# Reading a minibinder's interface with protein-glutamate methylesterase

The surface in question, on a bacterial protein-glutamate methylesterase, lies near the C-terminus, where a strand and a helix form a hydrophobic patch bordered by charged residues. An 86-residue minibinder covers it.

Target sequence: MTAEQSSADHYALVAIASSAGGIQGLSTVLGGLGPDLSVPLLVVQHLDPRHRTVIADVLSRRTALPVKLAEADEYALPGTVYIAPPDRHLLIGSDGSLSLSTTELVHFVRPSADLLFESAAGAYGPQVIACVLTGTGSDGAMGVDAVKSRGGTVIAQDPVTAEFKGMPQAAVDTGAVDFVLPLDEIPAVIRGLVEAKRQ

Starting binder: MKRKYLIQVYKKRTDPSKPLVLVSLEGEENEGEGILLENIDHEELKELASKQPGAEYDPRSMAFRIPFDSEEEQEEVLKKIKALVQ

Backbone model:
Amino acid sequence: MTAEQSSADHYALVAIASSAGGIQGLSTVLGGLGPDLSVPLLVVQHLDPRHRTVIADVLSRRTALPVKLAEADEYALPGTVYIAPPDRHLLIGSDGSLSLSTTELVHFVRPSADLLFESAAGAYGPQVIACVLTGTGSDGAMGVDAVKSRGGTVIAQDPVTAEFKGMPQAAVDTGAVDFVLPLDEIPAVIRGLVEAKRQ
Amino acid sequence: MKRKYLIQVYKKRTDPSKPLVLVSLEGEENEGEGILLENIDHEELKELASKQPGAEYDPRSMAFRIPFDSEEEQEEVLKKIKALVQ
Repeated sequence: MTAEQSSADHYALVAIASSAGGIQGLSTVLGGLGPDLSVPLLVVQHLDPRHRTVIADVLSRRTALPVKLAEADEYALPGTVYIAPPDRHLLIGSDGSLSLSTTELVHFVRPSADLLFESAAGAYGPQVIACVLTGTGSDGAMGVDAVKSRGGTVIAQDPVTAEFKGMPQAAVDTGAVDFVLPLDEIPAVIRGLVEAKRQ
Repeated sequence: MKRKYLIQVYKKRTDPSKPLVLVSLEGEENEGEGILLENIDHEELKELASKQPGAEYDPRSMAFRIPFDSEEEQEEVLKKIKALVQ
């Protein structure tokens, strides 16, 4: 075991993936984080195409954190939730800048959680928290391997509490998941990890 | 009603010797006041908790609840928990 993070020093961002059941899952997690989180949050939520344009509004009503669709070339701000827009991959650079990509589908999806997590791992290494919530399919599983291999921290929703077990189970099956948590405990753990330096 | 520390222990699957231990005031878990501790020996934590008057353990959530009656007791309990960090 060599890729240890130090919670005393810093995390730079939280990346979250979900699909089916994900609005409720994200509402619980983002609602439990409270205001003024010291890092940005980047979210890939696979949605039915008919509902993609309203997700930021829906989630904004469920959390004290600002929520918006990510825009190309903006810089991720602490405490702001950036949702990958429809049909674009959300990526983050080491300078904190967000980019949107139209590269090929990954596992037949765009946005892809794998690409979000891989870019975060490449940019921030051990400073990444990756979190996989309810969903179908396996998007995010290769991404959590990348996060863990670069020393980051990986959380998966306990499949028992997931409305759709596929995505969190696929993440767990990689062996890269540090913490398998009931949905309602994830926000406290994320906040604790992120804010420990300031305690 | 006594105030209590809530101590939640989270298993780290990639390294079971390094559980995540979150210490907060019960009822204020989501207010950013919690303290994250790592590298605490699980058996030492159990032994510490078992010696605190009125302490309770919930095995379903793997959580200890340790009451205190004063600011002095609150600080002393926290100091003992932090001393377990290796």

Every structure and outcome here comes from prediction, and no affinity is measured. Changes are always in the binder, and each mutant is built from and compared with the reference, the best design so far.

## Strand 2 and the loop before it

Problem: We change D to P at position 15 and L to I at position 22. D15, in a loop, has no steady target contact; L22, on strand 2, rests against target A188. Will predicted engagement strengthen?

Solution: No, it is predicted to be far weaker, and the binder cannot be placed reliably. Either change could be responsible.

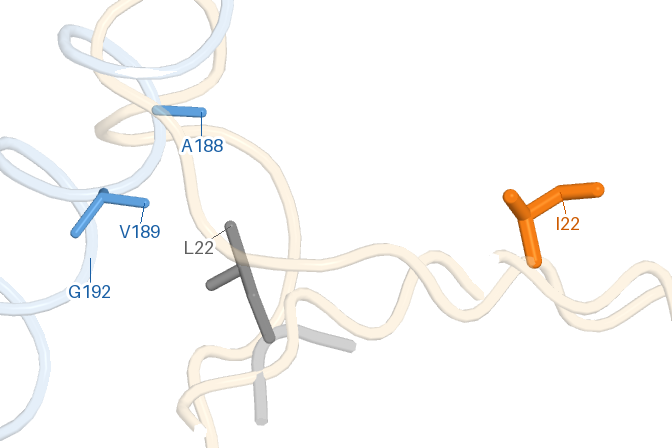
L to I at position 22, overlaid on the reference pose, with the old side chain gray, the new orange, and target A188, V189 and G192 blue. Throughout, dashed lines are the polar contacts of just the one model drawn; the description keeps to bonds found in a majority of the models.

Problem: Take L to F at position 20 and I to N at position 35. L20, on strand 2, lies against target F179 and L193; I35, on strand 3, has no steady partner. Should we expect a better binder?

Solution: No, a far poorer one is predicted, with no dependable placement. Phenylalanine may crowd the patch, or asparagine may unsettle strand 3.

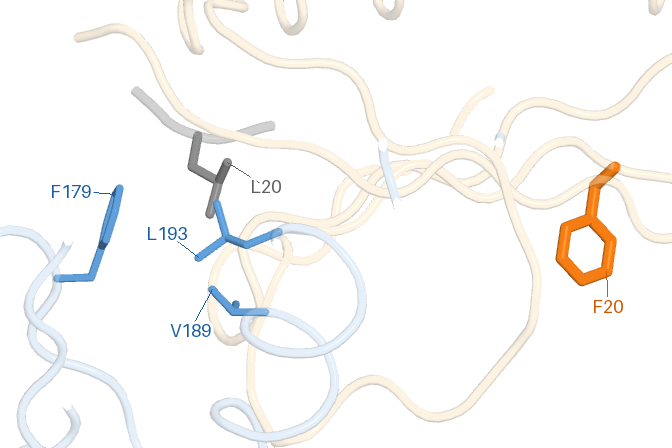
L to F at position 20, overlaid beside target F179, V189 and L193.

Problem: Predict the consequence of D to K at position 15, off the interface, with L to M at position 20, against target F179 and L193.

Solution: Probably far weaker engagement. No convincing complex emerges, so contacts cannot tell us why.

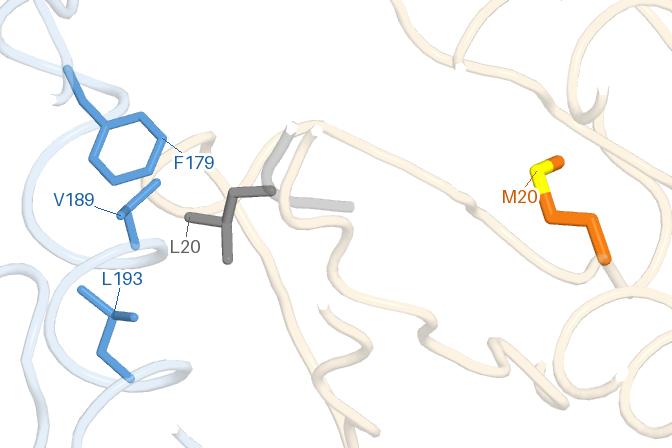
L to M at position 20, overlaid beside target F179, V189 and L193.

Problem: Now take D to H at position 15 alone, in that same loop. Is modelled binding tighter or looser?

Solution: Far looser in the model, which finds no reliable placement. Target contacts offer no explanation; perhaps aspartate shapes the loop. Losing it could also account for both earlier mutants at this position.

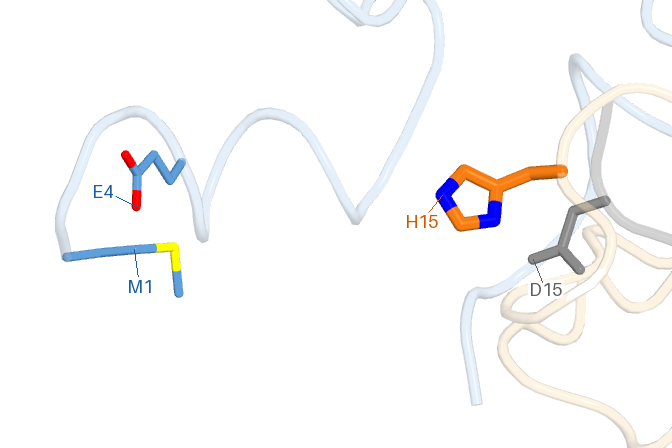
D to H at position 15, with target M1 and E4.

## Around strand 3

Problem: We change V to L at position 23 and N to D at position 30. V23, on strand 2, has no steady contact; loop residue N30 grazes target G32 and A188. Will predicted engagement strengthen?

Solution: Yes, it is predicted to be stronger, and both changes enter the reference. Neither new residue steadily touches the target. However, binder G34 gains a backbone hydrogen bond to target K197, and binder I35 meets target Q199. Binder L22 shifts from target A188 to G192, while binder L36 leaves target L193 and A196. Strand 3 may sit better along the target's tail, though neither change can claim the credit.

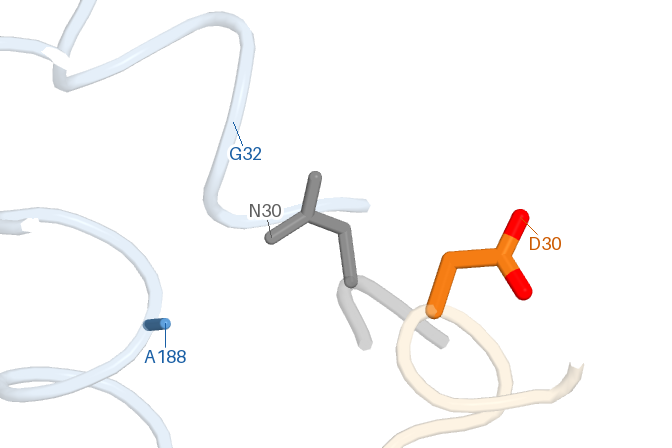
N to D at position 30, with target G32 and A188.

Problem: Consider G to E at position 32 and L to E at position 36. The binder's loop residue G32 brushes target R191 and E195. L36, on strand 3, leans on target R198 and pairs backbones with target K197 and Q199. Is the predicted binder better?

Solution: No, it is predicted to be far poorer. E32 finds no steady partner, and E36 keeps the backbone bonds but loses the packing. Binder G34 and E38 lose their backbone bonds to the tail, and binder L20 leaves target V189. The strand pairing may be fraying.

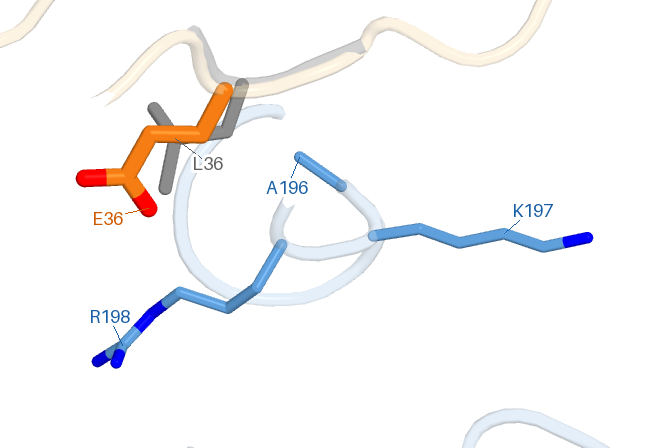
L to E at position 36, with target A196, K197 and R198.

## The binder's loops

Problem: Predict the effect of R to E at position 13 with V to A at position 85, both in loops. R13 pairs backbones with target D178 and touches target V180; V85 touches target Q199.

Solution: Probably far weaker engagement, with no trustworthy placement. Glutamate may repel target D178, though the smaller alanine could also matter.

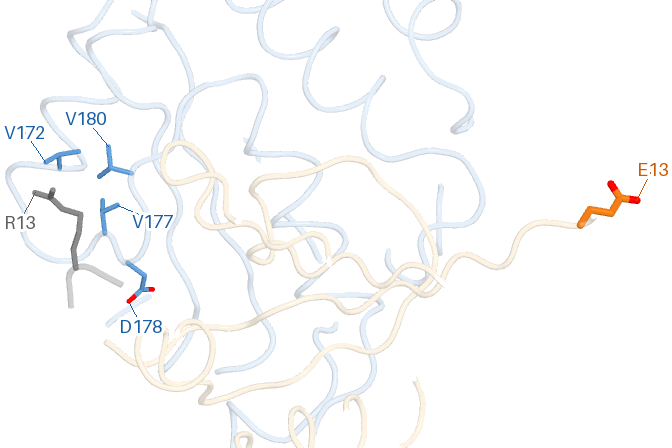
R to E at position 13, overlaid beside target V177, D178 and V180.

Problem: I to V at position 40 trims a loop residue without steady target contact. Is predicted binding tighter or looser?

Solution: Neither; predicted affinity roughly matches the reference, which keeps I40. Valine also stays clear of the target, probably explaining the tolerance, although binder E38 stops packing against target R198.

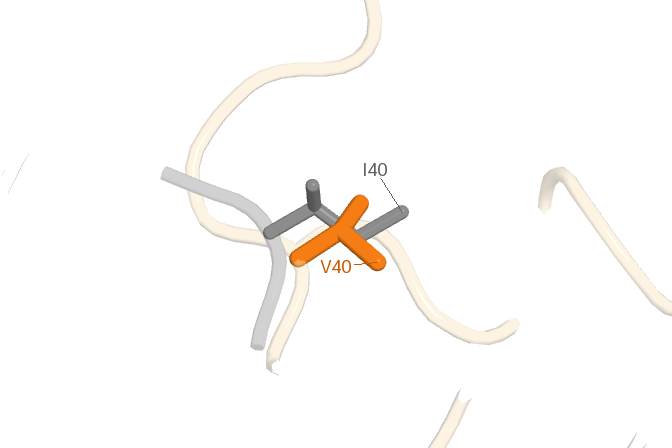
I to V at position 40, with no target residue close enough to draw.

Problem: Will R to F at position 13, beside target D178 and V180, strengthen predicted engagement?

Solution: No, it is predicted to be far weaker, with the binder's position uncertain. A rigid aromatic ring may fit this polar edge poorly.

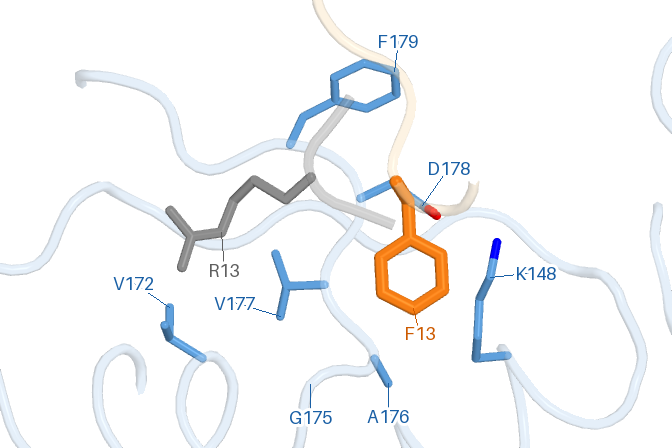
R to F at position 13, overlaid beside target V177, D178 and F179.

Problem: R to N at position 13 replaces the same contact with target D178 and V180. Should we expect a better binder?

Solution: Yes, a far better one is predicted, and it becomes the reference. N13 keeps the backbone pairing, nestles against target D178 and adds a hydrogen bond to that residue's backbone. Binder Y10 regains a hydrogen bond to target E185, and binder L22 and L36 return to target A188 and A196, although binder E38 loses its salt bridge to target R198. A short, neutral amide probably supplies a well-placed hydrogen-bond donor, which glutamate and phenylalanine side chains lack and arginine holds too far out.

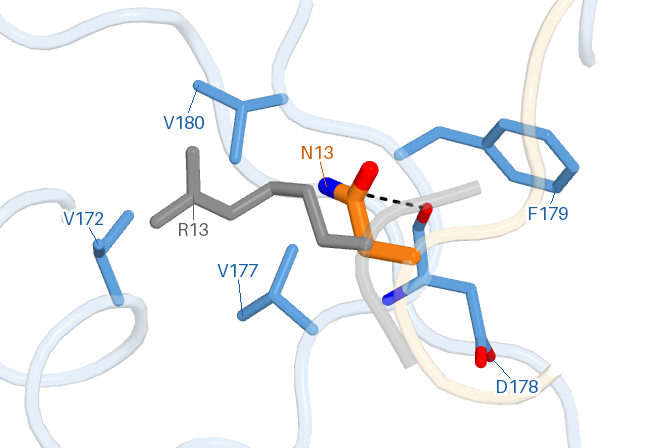
R to N at position 13, with target V177, D178, F179 and V180.

## The hydrophobic patch and its borders

Problem: Predict the consequence of E to I at position 29 with L to F at position 36. Loop residue E29 skims target A188; L36 touches target A196 and R198 and pairs backbones with the tail.

Solution: Probably far weaker engagement, without a credible complex. The ring may be too bulky, or isoleucine may disturb the loop.

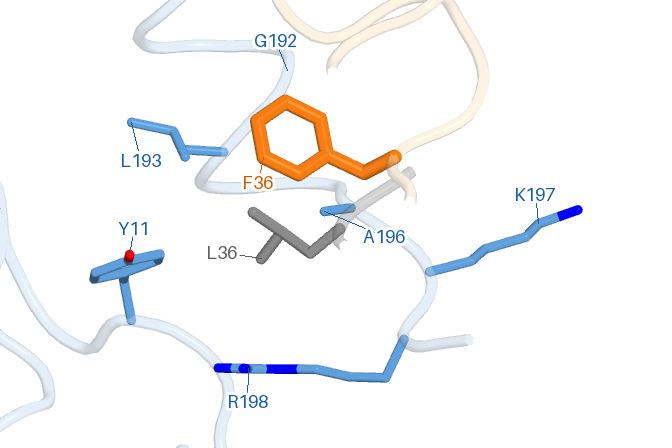
L to F at position 36, overlaid beside target L193, A196 and R198.

Problem: Take L to K at position 20 and L to V at position 22. L20 contacts target F179, V189 and L193; L22 contacts target A188. Is modelled binding tighter or looser?

Solution: Far looser in the model, with no settled placement. Burying lysine's charge is probably costly, and valine may not reach its partner.

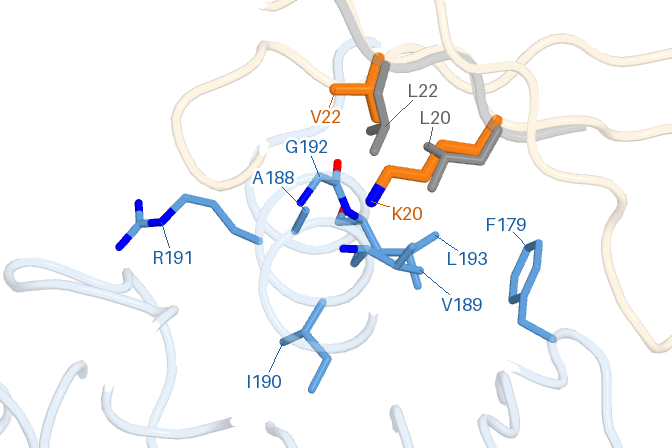
L to K at position 20 and L to V at position 22, overlaid beside target F179, A188, V189 and L193.

Problem: We change G to A at position 34 and S to N at position 61. G34, on strand 3, pairs backbones with target K197; loop residue S61 lightly touches target V180, L181, P182 and E185. Will predicted engagement strengthen?

Solution: No, it is predicted to be weaker. A34 keeps the pairing and meets target G192, while N61 presses against target P182. Binder E38 regains its salt bridge, and binder D58 moves away from the like-charged target E185. But binder R60 loses a salt bridge to target D158, which may outweigh these gains.

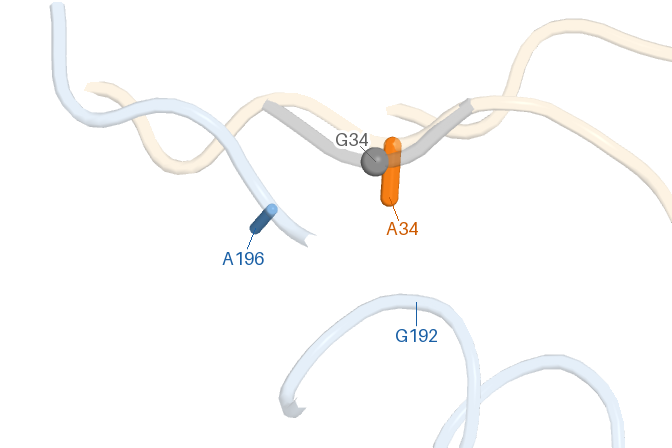
G to A at position 34, with target G192 and A196.

Problem: T to Y at position 14 replaces a loop residue that touches target A176 and D178 and hydrogen-bonds to the latter. Is the predicted binder better?

Solution: No, it is predicted to be far poorer, and its placement is unreliable. Tyrosine probably cannot fit its hydroxyl where threonine's sits.

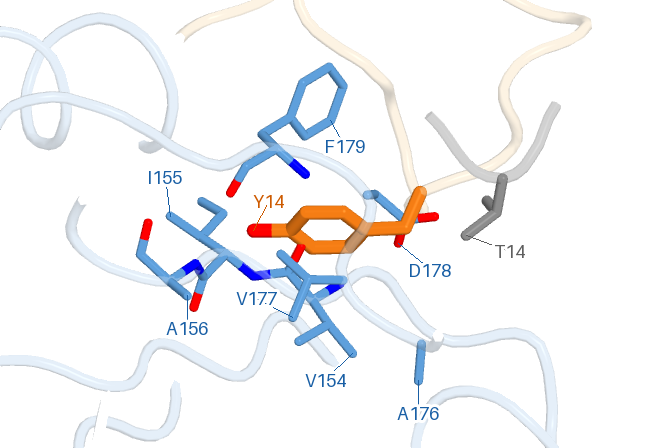
T to Y at position 14, overlaid beside target A176, V177 and D178.

Problem: Predict the effect of D to N at position 30 with E to M at position 33. In this reference, D30 touches target G32 and hydrogen-bonds to the backbone of target A188. E33, on strand 3, forms a salt bridge with target K197.

Solution: Probably stronger engagement, and both changes are kept. N30 hydrogen-bonds to the backbones of target G32 and A188 and lies against both and target P187. M33 touches target K197 without the salt bridge. Asparagine's donor group may help, but the opposite change also belongs to an improved mutant, so context or the accompanying changes may decide the matter.

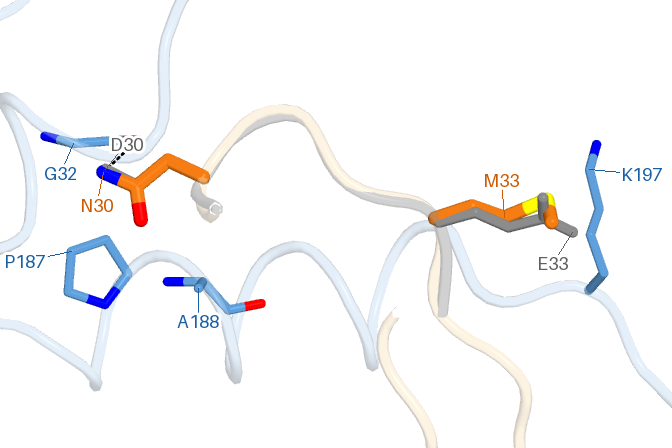
D to N at position 30 and E to M at position 33, with target G32, P187, A188 and K197.

## The whole interface

This mutant is the best overall, with a confidently modelled interface and far better predicted binding than the start. It carries V to L at position 23, R to N at position 13 and E to M at position 33; position 30 is asparagine again.

Final binder: MKRKYLIQVYKKNTDPSKPLVLLSLEGEENEGMGILLENIDHEELKELASKQPGAEYDPRSMAFRIPFDSEEEQEEVLKKIKALVQ

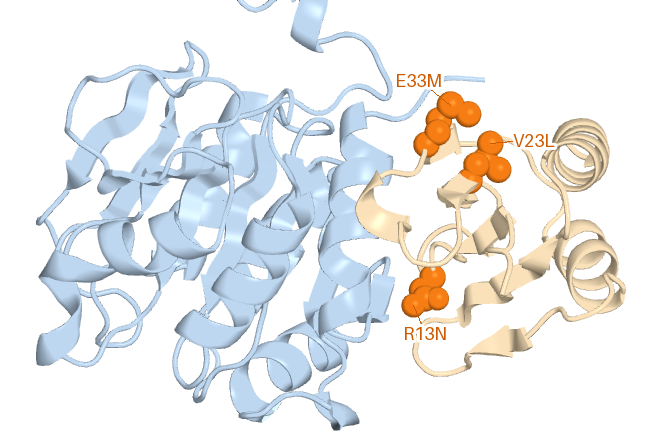
The final complex, with the target pale blue, the binder pale orange, and side chains that differ from the start as orange spheres.

What does this target want? The predictions favor hydrophobic cover for target F179, L181, A188, V189 and L193, supplied by binder Y10, L20 and L22, although Y10 is never varied. Beside target D178, they favor small hydrogen-bonding side chains, N13 and T14 on the binder, with N13 the only gain traced to a single change. Along the target's tail, they favor binder strand 3 lying close, with G34 pairing backbones and M33, I35 and L36 providing packing.

They disfavor aromatic rings at binder positions 13 and 14, and replacing binder D15 despite its lack of steady contact. Charge or extra bulk at binder positions 20 and 36 also looks risky, though that evidence comes only from paired changes.